The target was a sulfotransferase family protein from a Deltaproteobacteria bacterium. The site was a mostly helical surface edged by loops, with both hydrophobic and charged side chains.

Target sequence: MTGGESFITVVSGLPRSGTSLMLQMLEAGGLPVLVDTERPADVHNPRGYFEYAAVRALGRDASWICEARGRAIKVIHLLLCALPVEHSYRVILMRRDPLEVVASQTAMLGGDPPGAPSRERLAEIFSAQLDEVVDWLSGRPEFELLQVDFGDAVERPREVAVGVCGFLDRDLDVKAMAAAVDRSLHRQQGEGSV

Starting binder, an 80-residue minibinder: MEDLELLEEVFKKLYDKHVPNDDDDKEFDPLPLTKSEVISVLLLIAYVWFRGSKPLSREEIFEVVENLMEVLWKRYEERR

Computed backbone of the complex, before any changes:
């Protein structure tokens, strides 16, 4: 039946790396998502952020984590190390050109933070953070990892969807997953490109 | 803008709580990072994570900042 499917699917990455897009794909494919309405859709994420507010306290309170079994949840890269060791996780880590990530983040802020290093330096730091996260996950048996390039999800969504379904050992609706990407891109109108 | 200044002040205070005053600023992260760089990265992540249609209260901002710093500090200690 589904005894081996009690793991938690975690969509992770830097803020603005395509984590919401991946959750949209998973939901469209038929995987339940654990989200709330605390952060409504806006111009930056017209289809919503796909967040669960309890995650922000994950390092201090993970009593809710069992509710994520058999579901997908968004956890930013820095909080992956705070996930309780008693559960099994399959992490889909979204990767995106770090300069594009920084550009999207600063657009949300309306400019650079005071005293911030250059955008190129921020991109280096974020890239190193992700590499460290990948290394940390590889040393821990409770995690399985799939890295997904944001550009691949945009350009070849069906191939990405097939790979994700294989990684999750689930027979999700690949056509619906790919269609979710097309709808999301139409609404975002090429943010950060032209 | 005032929210960013407040958030920066809170991160600096919490950084000083967890990082010894005089010698560890370059070994907090896999890259050699200054205190300023650590704080700027955490500001950007935290602010983007909260930036939405509903501003958080000062208490909610402090809670998330404290949690992020505690998680990062724990990883730093595990790698020493």
């Amino acid at each position: 039946m589904t005894g081996g499917e009690s793991f938690i699917t975690v969509v992770s990455g830097l803020p603005r790396s395509g984590t919401s897009l991946m959750l949209q794909m998973l939901e469209a494919g038929g995987l339940p998502v654990l989200v709330d309405t605390e952060r409504p859709a806006d111009v930056h994420n017209p289809r919503g952020y796909f967040e669960y507010a309890a995650v922000r306290a994950l390092g201090r309170d993970a009593s809710w984590i069992c509710e994520a079994r058999g579901r997908a949840i968004k956890v930013i890269h820095l909080l992956l190390c705070a996930l309780p060791v008693e559960h099994s996780y399959r992490v889909i880590l979204m990767r995106r050109d770090p300069l594009e990530v920084v550009a999207s983040q600063t657009a949300m802020l309306g400019g650079d933070p005071p005293g911030a290093p250059s955008r190129e330096r921020l991109a280096e730091i974020f890239s190193a953070q992700l590499d460290e996260v990948v290394d940390w996950l590889s040393g821990r048996p409770e995690f399985e990892l799939l890295q997904v390039d944001f550009g691949d999800a945009v350009e070849r969504p069906r191939e990405v969807a097939v790979g994700v379904c294989g990684f999750l050992d689930r027979d999700l609706d690949v056509k619906a997953m790919a269609a979710a990407v097309d709808r999301s891109l139409h609404r975002q109108q090429g943010e950060g490109s032209v | 803008m005032e929210d960013l200044e407040l958030l920066e002040e809170v991160f600096k205070k919490l950084y000083d709580k967890h990082v010894p005053n005089d010698d560890d600023d370059k070994e907090f992260d896999p890259l050699p990072l200054t205190k300023s760089e650590v704080i700027s990265v955490l500001l950007l992540i935290a602010y983007v994570w909260f930036r939405g249609s509903k501003p958080l209260s000062r208490e909610e901002i402090f809670e998330v900042v404290e949690n992020l710093m505690e998680v990062l500090w724990k990883r730093y200690e595990e790698r020493r």

All structures here came from modelling, and their effects on binding were computed rather than measured. Each trial mutated the best binder so far, called the baseline, and was compared with it.

The first trial combined L31K and N67H. Binder Leu31 lay against target Ile125 and Ala128, while Asn67 hydrogen-bonded to the target backbone at Arg56, Gly59 and Arg60. The result was a predicted loss, and the variant could not be placed reliably. A charge on a hydrophobic patch or a ring among backbone hydrogen bonds could each have been responsible.

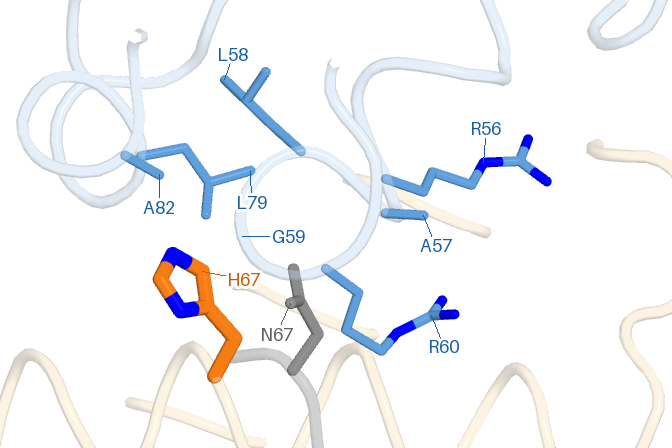
N67H near target Arg56, Gly59 and Arg60, with the old side chain gray, the new one orange and the target's residues blue. Each close-up shows one of several predicted models, with close polar atoms joined by dashes; only those that persist from model to model count as bonds in the text.

Next came F50D and E66W. Binder Phe50 rested on target Arg56, and Glu66 grazed target Arg60. Predicted binding was essentially unchanged, so the baseline stayed. Asp50 only brushed target Arg39, and Trp66 remained marginal, suggesting that the phenylalanine's contact was dispensable.

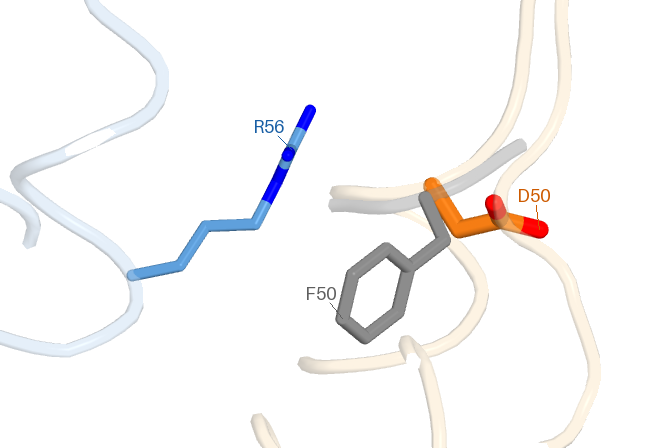
F50D beside target Arg56.

S40F and V64Y enlarged binder residues that touched target Pro117 and Arg56, respectively. The pair made no appreciable predicted difference and was set aside. Phe40 spread over target Pro113, Ala116, Pro117 and Leu122, and Tyr64 stayed on Arg56, but binder Val41 lost target Phe126. Covering more surface was apparently not enough.

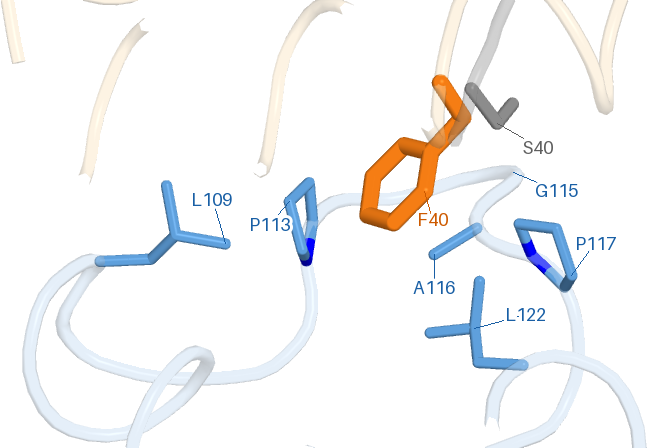
S40F among target Pro113, Ala116, Pro117 and Leu122.

The fourth trial paired M1F, at a binder position with no steady contact, with R51I. Binder Arg51 lay against target Met108 and hydrogen-bonded to its backbone. The prediction stayed level, as did the baseline. Phe1 found no partner, while Ile51 gave up that bond but kept the packing and a main-chain bond to target Arg39. The arginine's charged tip seemed to matter little.

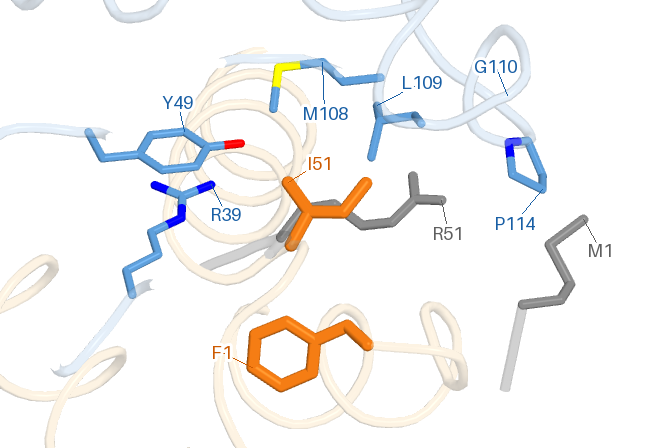
R51I and M1F, with target Arg39, Met108 and Leu109.

V41W and R51M replaced binder Val41, which sat on target Ile125 and Phe126, and again the arginine beside target Met108. A predicted loss followed, with no dependable binding arrangement. Since position 51 had tolerated isoleucine, crowding by tryptophan was the likelier cause, although neither mutation was tested alone.

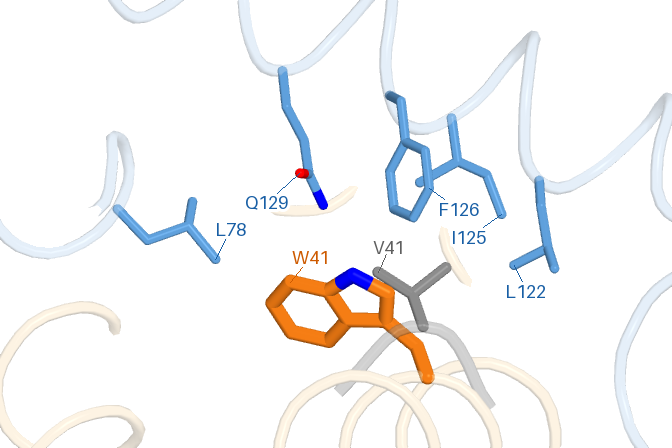
V41W near target Leu122, Ile125 and Phe126.

S53V and E63V altered the binder's fringe, where Ser53 skimmed target Pro40 and Asp42, and Glu63 skimmed target Ala57. This was a predicted loss, and the model did not settle on a convincing complex. Such light contacts did not explain the result.

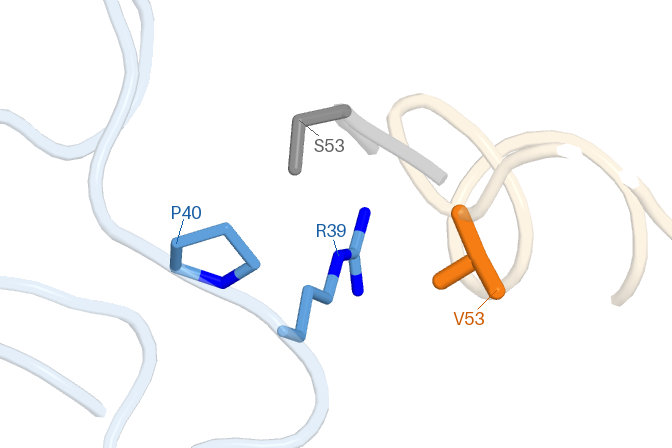
S53V near target Arg39 and Pro40, with the variant laid onto the earlier design's pose.

The seventh trial brought D29S and G52E. Binder Asp29 had no lasting contact, and Gly52, at the end of the second helix, only just reached target Arg39 and Asp42. Together they gave a large predicted gain and became the baseline. Ser29 stayed free, but Glu52 formed a salt bridge with target Arg16, despite the like charge of target Glu51 nearby. The binder's backbone bonds to target Arg39 disappeared, while its Ser36 bonded to the backbone of target Gly115 and its Leu44 reached target Thr106 and Leu122. The new charge pair plausibly helped reseat the helix, though its share was not isolated.

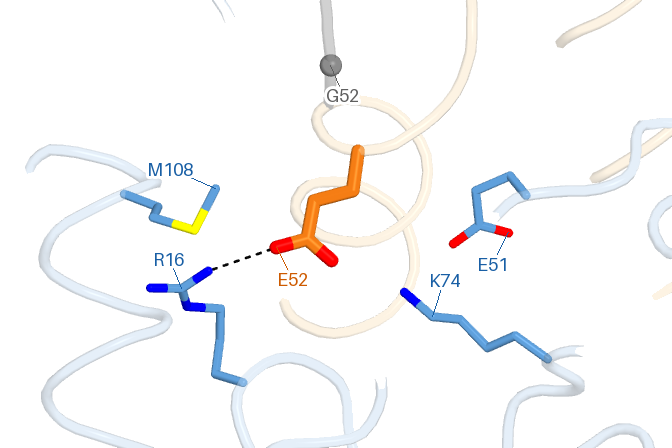
G52E with target Arg16, Glu51 and Lys74, the old binder laid onto the new pose.

L7I and V48T followed. Binder Leu7 made no steady contact, whereas Val48 nestled among target Pro15, Arg16, Gln105 and Met108. The pair produced a predicted gain and was carried forward. Ile7 remained off the interface, Thr48 kept those neighbours except Pro15, and binder Ile45 picked up target Leu14. Threonine resembles valine in shape but carries a hydroxyl, which may have suited this partly polar spot; an effect of Ile7 within the binder was also possible.

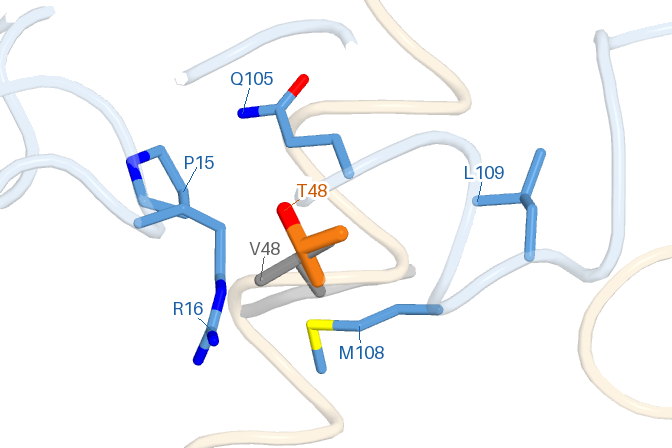
V48T among target Pro15, Arg16, Gln105 and Met108.

S36F and L56E changed binder Ser36, with its bond to the backbone of target Gly115, and binder Leu56, which leaned on target Arg56. The outcome was a predicted loss. Phe36 covered target Gly115, Ala116 and Pro117 without the hydrogen bond, and binder Ser40 slipped off target Pro113 and Ala116. Glu56 held no steady contact, so an opposite charge near an arginine did not guarantee a salt bridge. Either forfeited interaction could have mattered.

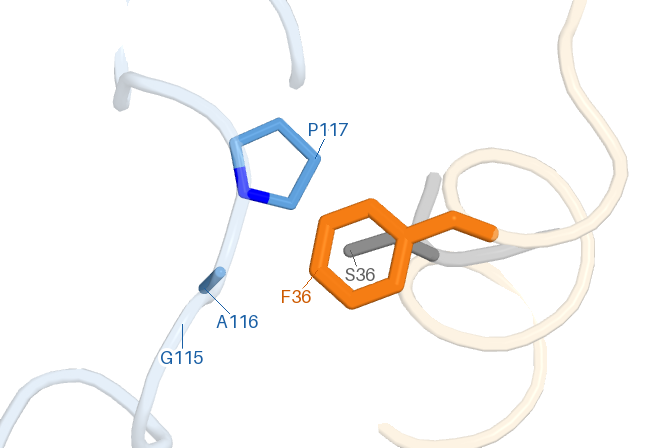
S36F beside target Gly115, Ala116 and Pro117.

The tenth trial joined I45L to E66M. Binder Ile45 filled a pocket of target Leu14, Pro15, His77, Leu78 and Phe126, and Glu66 by now formed a salt bridge with target Arg60. These mutations brought a predicted loss. Leu45 reached target Ile76 but left Leu14 and Leu78, Met66 had no stable partner, and binder Trp49 lost a hydrogen bond to target Glu51. Altered branching in the pocket, the missing salt bridge, or both may have been to blame.

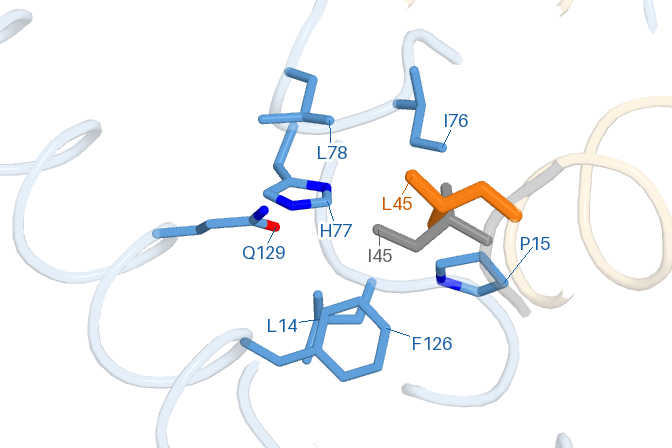
I45L among target Leu14, Pro15, Ile76, His77, Leu78 and Phe126.

L56I and E63D were conservative swaps of binder residues that lay on target Arg56 and grazed target Arg60, respectively. Neither a gain nor a loss was predicted, and the baseline stood. Both replacements behaved like their predecessors, consistent with isoleucine supplying the nonpolar contact that glutamate had not.

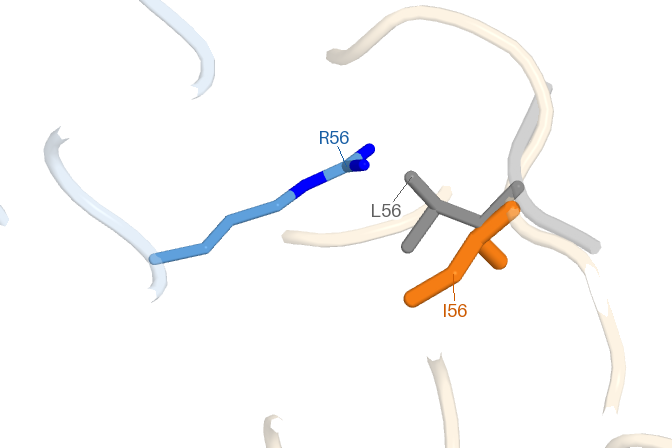
L56I beside target Arg56.

I45Y and W49V revisited the pocket-filling isoleucine together with binder Trp49, which bonded to target Glu51 and lay against target Arg56, Ile76 and Leu79. The predicted loss was large. Tyr45 kept the pocket contacts and added hydrogen bonds to target His77 and Gln129, but Val49 scarcely reached Arg56, and binder Leu44 lost target Thr106 and Leu109. The new bonds probably could not offset removal of the broad indole ring, and tyrosine's bulk may have added strain.

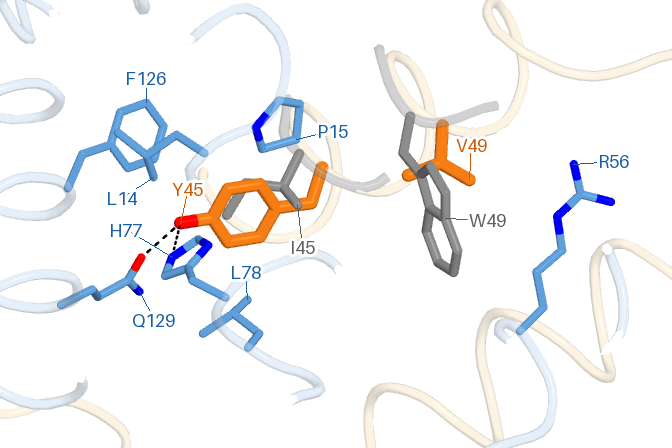
I45Y and W49V, with target Arg56, His77, Leu78, Phe126 and Gln129.

L44V and I45W changed the same pocket residue and its neighbour, binder Leu44, which spanned target Gln105, Thr106, Leu109, Pro113, Leu122 and Phe126. Here too the model gave a large predicted loss. Val44 retained only Gln105 and Leu109, and Trp45 lost Leu14 and Phe126. Valine seemed too short and tryptophan poorly shaped, as neither now touched Phe126.

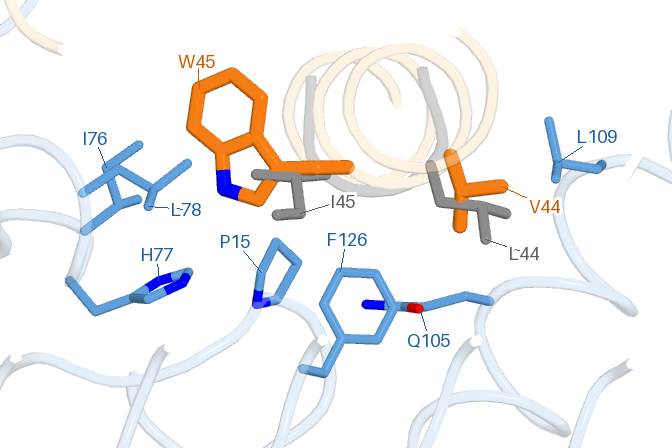
I45W and L44V, with target Pro15, His77, Leu78, Gln105, Leu109 and Phe126.

Then came E37G and V71P. Binder Glu37 formed a salt bridge with target Arg121 and touched Pro117 and Ile125, while Val71 sat on target Leu79 and Ala82. A large predicted loss resulted, with no trustworthy placement of the binder. Besides removing the salt bridge, the pair put flexible glycine and helix-breaking proline inside helices, which may have undermined the fold.

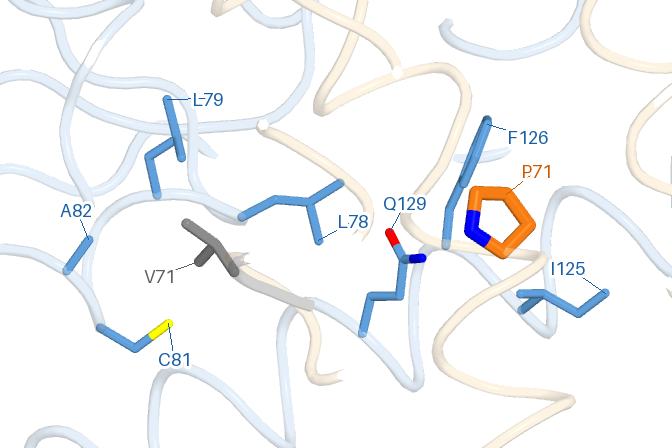
V71P near target Leu79 and Ala82, with the variant laid onto the earlier design's pose.

L43Y and L72Y introduced tyrosines where binder Leu43 brushed target Pro113 and Leu72 rested on target Leu78. This amounted to a large predicted loss. Tyr43 met target Leu109, which binder Leu44 no longer touched, and Tyr72 made no steady contact. Binder Ile45 also left target Leu14. The larger rings appeared to disturb existing packing.

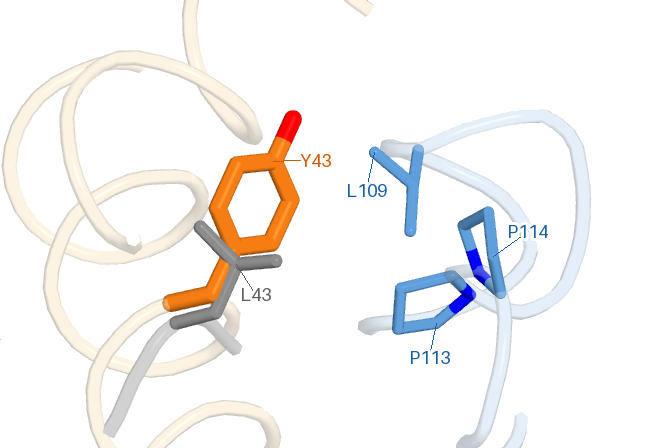
L43Y near target Leu109, Pro113 and Pro114.

The sixteenth trial combined L4Y and R75F. Binder Leu4 touched target Leu109, and Arg75 lay against target Cys81 and Trp136 while forming a salt bridge with Glu132. The pair earned a predicted gain and was kept. Tyr4 stayed on Leu109, and Phe75 packed against Cys81, Glu132 and Trp136. Binder Tyr76 now met Glu132, and binder Arg79 added a salt bridge to target Asp135 and contact with Trp136. An aromatic ring may have suited this patch while Arg79 satisfied the nearby acids, though Tyr4 could also have contributed.

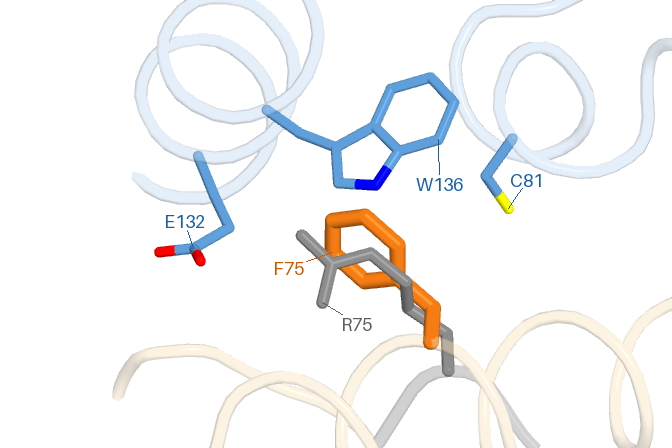
R75F with target Cys81, Glu132 and Trp136.

That variant was the best overall. It carried L4Y, L7I, D29S, V48T, G52E and R75F, and showed a large predicted gain over the start, with a confidently modelled interface.

Final sequence: MEDYELIEEVFKKLYDKHVPNDDDDKEFSPLPLTKSEVISVLLLIAYTWFRESKPLSREEIFEVVENLMEVLWKFYEERR

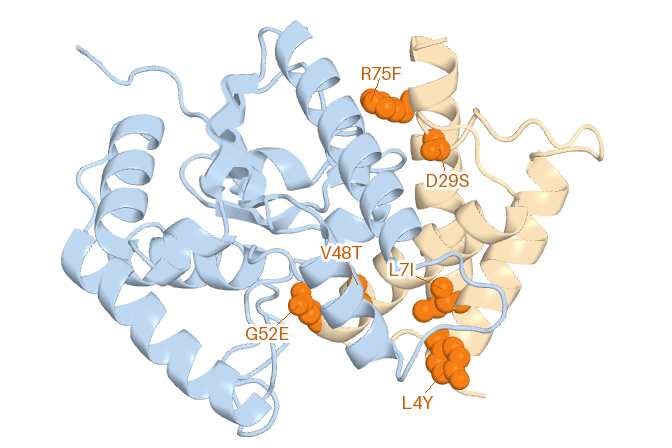
The final complex, with the target pale blue, the binder pale orange and side chains that differ from the start as orange spheres.

For this target, the predictions favored closely fitted hydrophobic side chains on the binder's second helix: Val41 on target Ile125 and Phe126, Leu44 between target Leu109 and Phe126, and Ile45 in the pocket lined by target Leu14, His77 and Leu78. Binder Trp49 supplied a broad ring over target Ile76 and Leu79, and small, polar Thr48 fitted beside target Arg16 and Gln105. On the third helix, Leu68, Val71 and Leu72 covered the patch around target Leu78 and Leu79, with aromatic Phe75 against target Trp136.

Around that core, the favored design matched charges: binder Glu52 with target Arg16 and Lys74, Glu37 with target Arg121, Glu66 with target Arg60, and Arg79 with target Glu132 and Asp135. Binder Ser36 and Asn67 provided hydrogen bonds to the target backbone.

Binder positions 40, 50, 51 and 64 looked more tolerant on the starting design. Because mutations came in pairs, the warnings are provisional, but the predictions argued against bulky rings at binder positions 41, 43, 45 and 72, shrinking Leu44 or Trp49, giving up the backbone hydrogen bonds of Ser36 or Asn67, and placing glycine or proline within the contacting helices.